# Side-chain changes in a minibinder against RlmM

The target was 23S rRNA (cytidine(2498)-2'-O)-methyltransferase RlmM from Alteromonadales.

Target sequence: MTAVDLGACPGGWTYQLVSRGINVEAVDNGAMAESLMATGLVKYQAADGFKYKPLDGHVDWLVCDMIEKPERVAQLMTDWLCSRKATSTIFNLKLPMKQRFQTVKALISTIIDALNERQIKHKLSAKHLYHDRDEITVIILTGAHLIQ

Starting binder sequence: MTEEQKNELFDAVLDGAGDEENEAYGTVEGYVEIANKAIDELEVDEETRKEALEFLLENAELISDELAEAIRKLLAAQ

Here is the predicted structure of the unmutated complex.
């Protein structure tokens, strides 16, 4: 099983993926923890996450915790799913200080509309993390991941 | 409910959920308190209070499973 971690440093999500035996292309410009690099499961890529392409053209999982405008992140995740660079994705979207319901609904609607336009069958879930009231985590399953 | 009320209610619940001083936070009981406070701040009648509870239940997955359970308890107590 393979993954790309966009905005990987210092390695929180990469650590979780590696602990499950997943091979990770870790994309960022910062330092990764030496213990993660020593696993032999992490390939560090010093690259712009918005321009990166997976080494073998496809991974099972795309994870993304880049600190960027949520519309840019949502577009990037949708592009990877629609171009089949990833089967499924988990990513964070930064929310504004106010009108978070309106913002969340608009972001989710945009993602769903883009996936439906390209006829990508999917299951989307979104959850607010317990201590991150200005951030939402989105999970989108497609392809073989929908069966489970 | 108006879109403004929906945004205000959602924001108030999220602000309450992020209050690290509330040790009941993250629990069903804590979310009961958060939801009641947020709805009380809308200063709405009883019919609209029920609509607010239904709105929170419909969207609870965006916040937490504990909120969903808290709202179910509040609706059952109506």

Every structure described here, and every gain, loss or lack of effect, was computed rather than measured.

Trial 1. The starting design served as the first reference, and the change was Leu62Asn, in the binder's third helix. Leu62 had rested against target Val104 and Ala126 and shared a backbone-to-backbone hydrogen bond with target His128. Predicted affinity decreased. Asn62 kept the backbone bond but lost both nonpolar contacts, probably because a polar amide is a poor partner for valine and alanine.

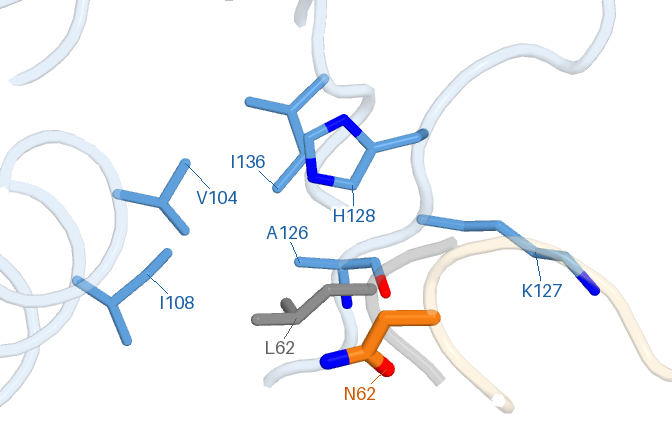
Leu62Asn near target Val104, Ala126 and His128, with the old side chain in gray, the new one in orange and target residues in blue. These views use one predicted model apiece and draw its polar contacts as dashes; the text follows the consensus of the predictions, so the two can differ.

Trial 2. Asp15Glu in the first helix was paired with Ile63Gln in the third. Asp15 had formed a salt bridge with target Arg100 and a hydrogen bond from its own backbone to target Arg133, while Ile63 had only grazed target His128. Predicted affinity decreased sharply, and the binder could no longer be placed with confidence. Glutamate preserves the charge, so its extra length or the loss of the nonpolar isoleucine may have been responsible.

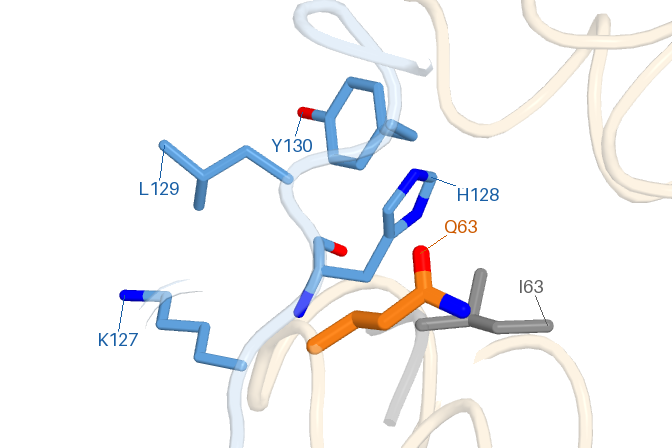
Ile63Gln beside target Lys127, His128, Leu129 and Tyr130.

Trial 3. Asp15Gln replaced the binder's salt-bridge partner for target Arg100, and Glu61Trp replaced a third-helix residue in faint contact with target Ala126 and Lys127. A large decrease in predicted affinity followed, with no reliable bound arrangement. Glutamine lacks the charge that complemented the arginine, and tryptophan adds considerable bulk, so either could have unsettled the complex.

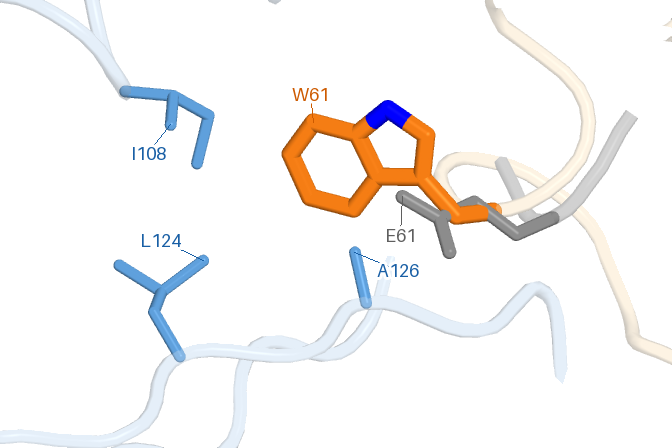
Glu61Trp with target Ile108, Leu124 and Ala126.

Trial 4. Lys6Phe and Asp15Ile both altered the first helix. Lys6 had lain against target Phe101, and Asp15 had engaged target Arg100 and Arg133. The pair decreased predicted affinity greatly and left the binder's position uncertain. A branched hydrocarbon seems ill suited to a place between two arginines, although the contribution of Phe6 could not be separated out.

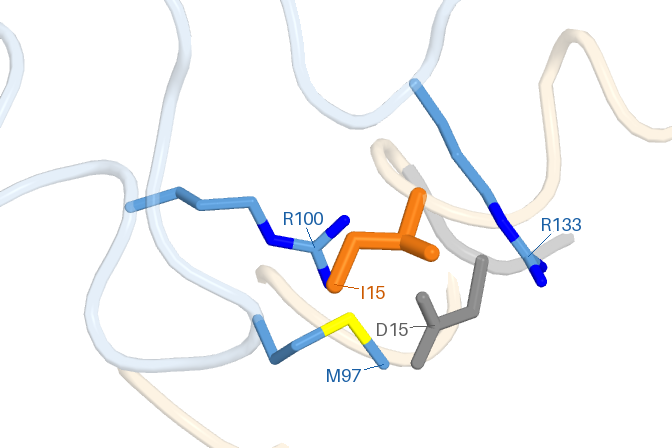
Asp15Ile near target Met97, Arg100 and Arg133, with the variant laid onto the earlier design's pose.

Trial 5. The changes were Phe10Gln and Asp11Asn, neighbors in the first helix. Phe10 had pressed against target Arg100 and Phe101. Asp11 had touched target Lys98 and Arg100, hydrogen-bonded to the backbone of target Gln99 and Arg100, and held Arg100 through both a salt bridge and a bond from its own backbone. Predicted affinity decreased steeply, and no dependable complex emerged. Removing an aromatic surface and a negative charge together probably left Arg100 with too little support.

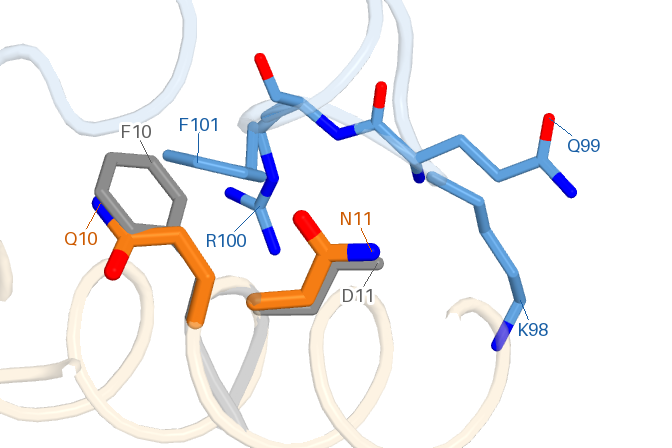
Asp11Asn and Phe10Gln near target Lys98, Gln99, Arg100 and Phe101, with the variant laid onto the earlier design's pose.

Trial 6. Phe10Ala alone cut back the binder ring that had met target Arg100 and Phe101. The result was a large decrease in predicted affinity, again without a trustworthy pose. This single change showed that position 10 mattered in its own right. A methyl group presumably could not cover the arginine's long side chain and the adjacent phenyl ring.

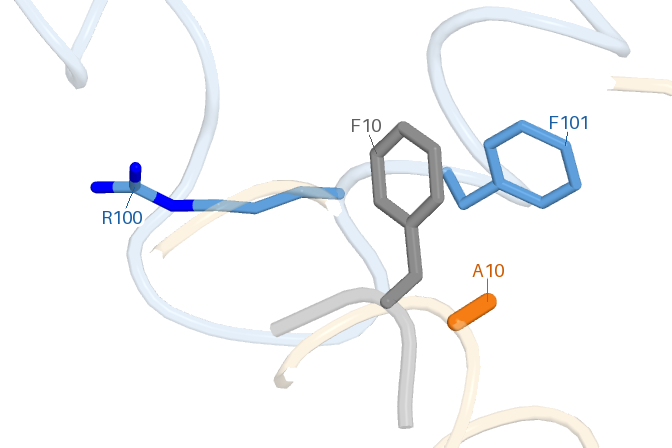
Phe10Ala opposite target Arg100 and Phe101.

Trial 7. Asn7Phe in the first helix was combined with Gly26Ala in a binder loop. Asn7 had touched target Gln99 and hydrogen-bonded to the backbone of target Gln102, whereas Gly26 had just brushed target Tyr130. Predicted affinity decreased markedly, and the docking became uncertain. Phenylalanine cannot reproduce the amide's hydrogen bond, which is a plausible cause, but neither change was tested alone.

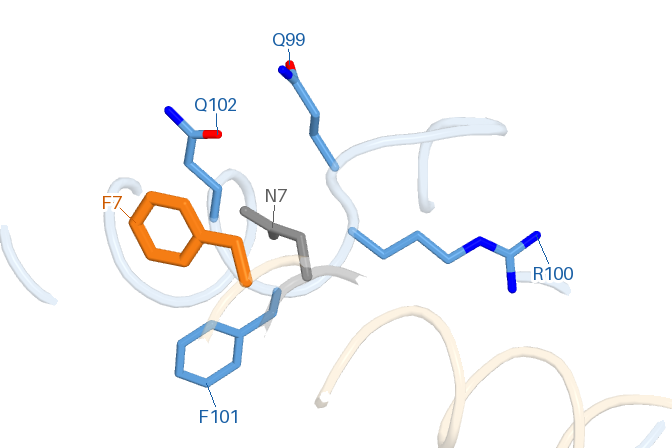
Asn7Phe among target Gln99, Arg100, Phe101 and Gln102.

Trial 8. Leu14Asn and Tyr25Lys were made together. Leu14, in the first helix, had sat against target Arg100 and His128, and the loop residue Tyr25 had leaned on target Tyr130. There was a large decrease in predicted affinity, and the model settled on no convincing placement. Each change traded a largely nonpolar surface for a polar or charged group, which may have weakened the packing at either site.

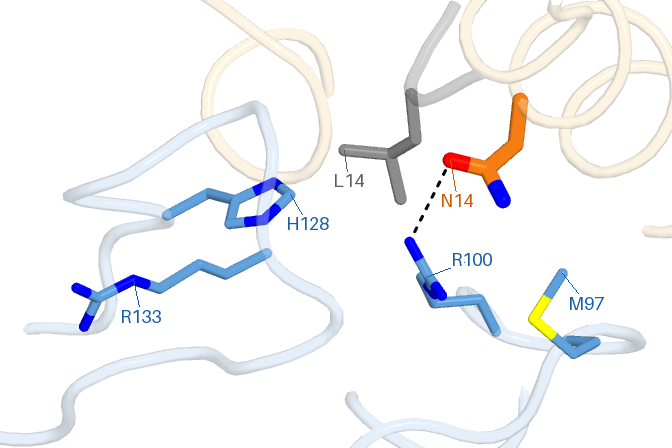
Leu14Asn near target Met97, Arg100, His128 and Arg133.

Trial 9. Gly26Pro changed the binder loop residue that had lain at the edge of contact with target Tyr130. Predicted affinity increased, and this variant became the reference. Pro26 rested against target His131. Its ring offered a nonpolar surface that glycine lacks, and its restricted backbone may also have steadied the loop.

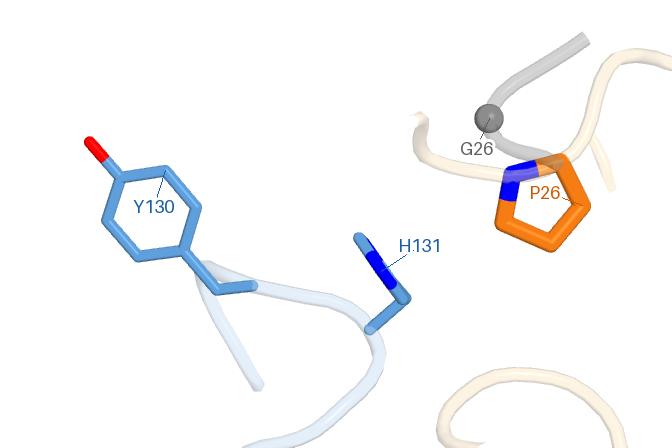
Gly26Pro beside target Tyr130 and His131.

Trial 10. Glu61Arg reversed the charge of the third-helix residue that had lightly touched target Ala126 and Lys127. With this change predicted affinity decreased, so Glu61 stayed. Arg61 made only glancing contact with target Leu124 and Ala126. A positive charge near Lys127 may have been unfavorable, though such weak contacts offered little explanation.

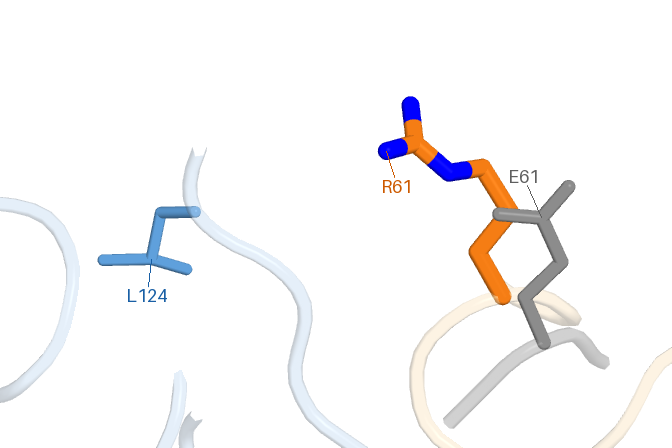
Glu61Arg near target Leu124.

Trial 11. Phe10Tyr added a hydroxyl to the ring lying against target Arg100 and Phe101, and Val44Ile enlarged a binder loop residue with no steady target contact. Together they increased predicted affinity, and both entered the reference. Tyr10 kept the old contacts and also touched and hydrogen-bonded to target His128, while Ile44 stayed clear of the target. Elsewhere, binder Tyr25 shifted from target His131 to Tyr130, Pro26 left His131, and Leu62 left Val104. The new hydrogen bond was the likeliest benefit, although an indirect effect of Ile44 remained possible.

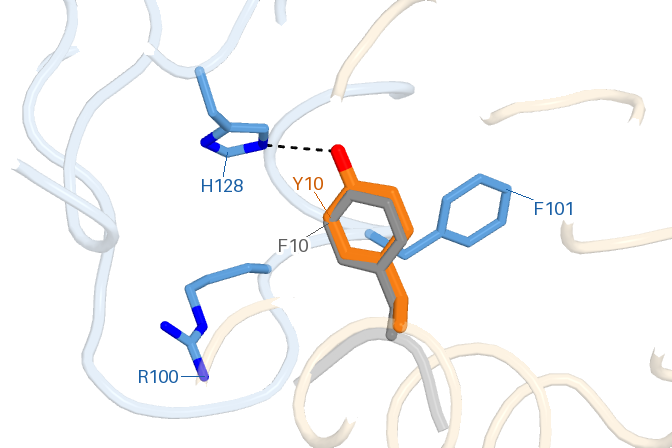
Phe10Tyr with target Arg100, Phe101 and His128.

Trial 12. Asp11Glu and Asp15Ser altered the two binder aspartates that had formed salt bridges with target Arg100. Asp11 had also reached target Lys98 and Gln99, and Asp15 target Arg133. Predicted affinity decreased. Glu11 kept its salt bridge and its bond to the Arg100 backbone but lost Lys98 and Gln99, and Ser15 retained only the backbone bond to Arg133. Binder Tyr10 slipped off Arg100, while Leu62 regained target Val104. The short aspartates seemed to fit better, yet this complex persisted without a charge at position 15, so charge loss alone may not explain trials 3 and 4.

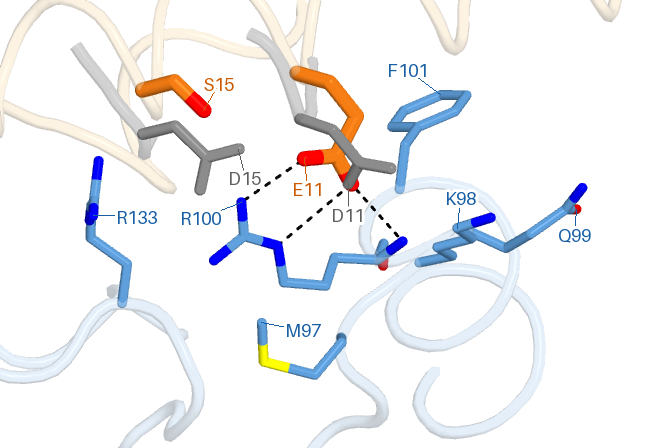
Asp11Glu and Asp15Ser around target Lys98, Gln99, Arg100 and Arg133.

Trial 13. Asp19Tyr replaced a binder loop residue that had skimmed target Arg133. It came with Asn59His in the third helix, where the asparagine had touched target Phe101 and hydrogen-bonded to target Lys105. Predicted affinity was essentially unchanged, and the reference was kept. Tyr19 found no steady partner, His59 kept Phe101 but lost the Lys105 bond, and binder Asn7 no longer rested against target Gln102. The lost contacts were apparently minor, unless the two changes offset each other.

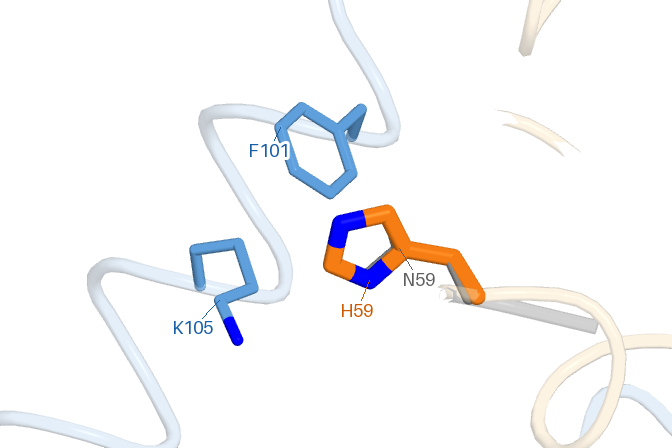
Asn59His beside target Phe101 and Lys105.

Trial 14. Tyr10Ser kept a hydroxyl but removed the binder ring that had contacted target Arg100, Phe101 and His128 and supported the hydrogen bond to His128. Predicted affinity decreased drastically, and no credible binding mode remained. As with alanine in trial 6, the side chain was probably too small to fill the site. A hydroxyl seemed useful here only when a ring carried it out toward the histidine.

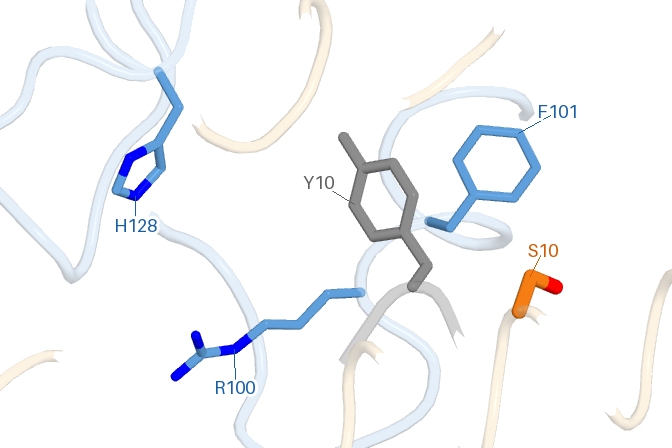
Tyr10Ser facing target Arg100, Phe101 and His128.

Trial 15. Tyr10Phe removed the hydroxyl that had bonded to target His128, and Glu61Asp shortened the residue skirting target Ala126 and Lys127. The combination decreased predicted affinity. Phe10 held Arg100 and Phe101 but lost His128, and Asp61 remained peripheral. Binder Lys6 lost target Phe101 and Tyr25 lost target Tyr130, while Leu62 recovered target Val104 and Asp65 gained a salt bridge with Lys127. This agreed with trial 11 in pointing to the tyrosine hydroxyl, though again a second change was present.

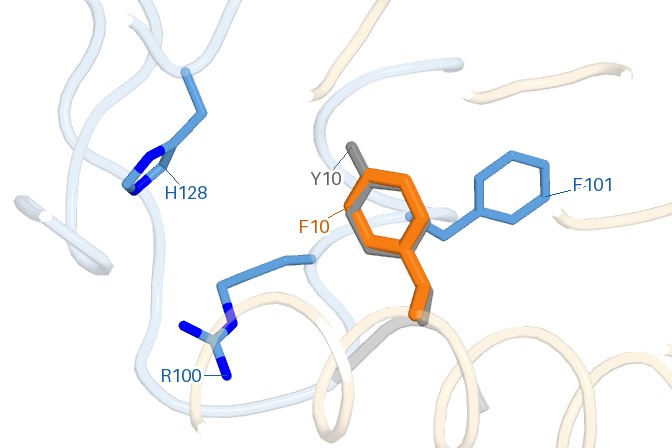
Tyr10Phe near target Arg100, Phe101 and His128.

Trial 16. Glu3Asp in the first helix and Ala60Ser in the third changed two binder residues that had no steady contact with the target. Predicted affinity increased, and both were carried into the reference. Neither new residue formed a lasting contact, and binder Asn7 lost a hydrogen bond to the backbone of target Phe101. The contacts did not explain the gain.

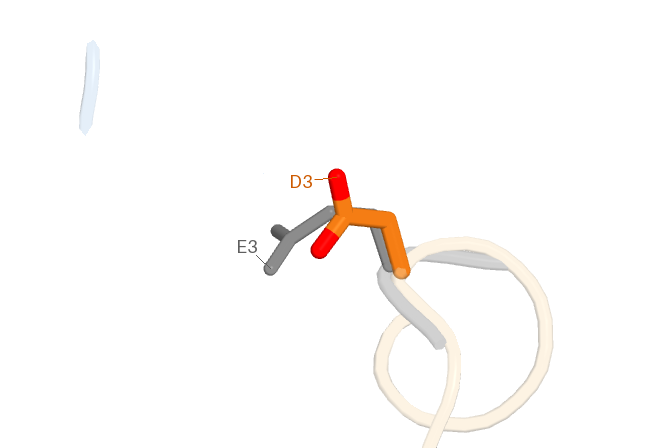
Glu3Asp, with no target residue close enough to be drawn.

Trial 17. Asp11Tyr was paired with Ala24Ile. Asp11 had tied the binder to the target's Lys98–Arg100 stretch through hydrogen bonds and a salt bridge, while Ala24, in a loop, had no steady partner. The decrease in predicted affinity was large. Tyr11 touched target Arg100, Phe101, His128 and Arg133 but made none of the aspartate's polar bonds, and Ile24 remained out of contact. Binder Asn7 exchanged target Gln99 and Gln102 for a bond to the Phe101 backbone, Asp3 bonded through its backbone to Gln102, and Leu14 reached target His131. The added packing apparently could not replace a compact charged anchor.

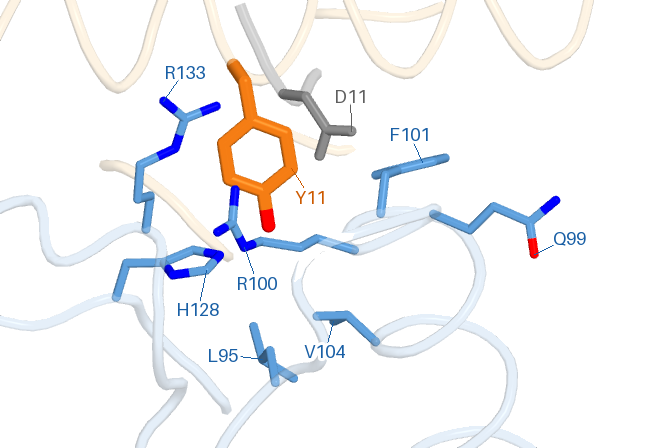
Asp11Tyr among target Gln99, Arg100, Phe101, His128 and Arg133.

Trial 18. Tyr25Val put a smaller side chain at the binder loop position that had rested on target Tyr130. Predicted affinity held about level, and Tyr25 was retained. Val25 still met Tyr130, which suggested that a modest nonpolar surface was enough and an aromatic ring was not required.

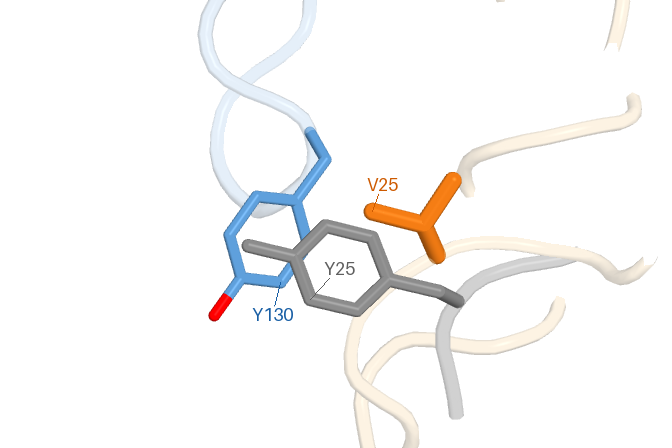
Tyr25Val against target Tyr130.

The best design overall was the reference from trial 16, carrying Glu3Asp, Phe10Tyr, Gly26Pro, Val44Ile and Ala60Ser. Its predicted affinity was far higher than that of the start, and its interface was modelled with confidence.

Final binder sequence: MTDEQKNELYDAVLDGAGDEENEAYPTVEGYVEIANKAIDELEIDEETRKEALEFLLENSELISDELAEAIRKLLAAQ

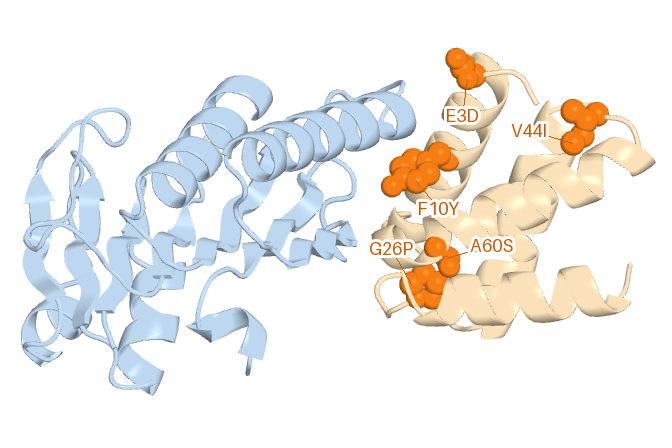
The whole final complex, with the target in pale blue, the binder in pale orange and side chains that differ from the start as orange spheres.

The predictions favored a binder whose first helix gripped target Arg100 and Phe101 and reached across to His128. Binder position 10 needed an aromatic ring, preferably tyrosine with its hydrogen bond to His128, and both alanine and serine were strongly disfavored. Aspartates at 11 and 15 supplied the salt bridges to Arg100, with Leu14 lying against Arg100 and His128 and Asn7 bonding to target Gln102. Every replacement at these four positions lowered predicted affinity, although always alongside another change.

In the third helix, the predictions favored nonpolar leucine at 62, next to target Ala126, and glutamate over arginine at 61, near target Lys127. Binder Phe55, which was never varied, and Asn59 completed the cover over target Phe101. There appeared to be more freedom at 59, which accepted histidine, and at 25, which accepted valine. Proline was favored over glycine at 26, even though its contact with target His131 did not last. The changes to avoid were shrinking the ring at 10, making 62 polar and, less certainly, trading the short acidic and amide side chains of the first helix for bulky ones.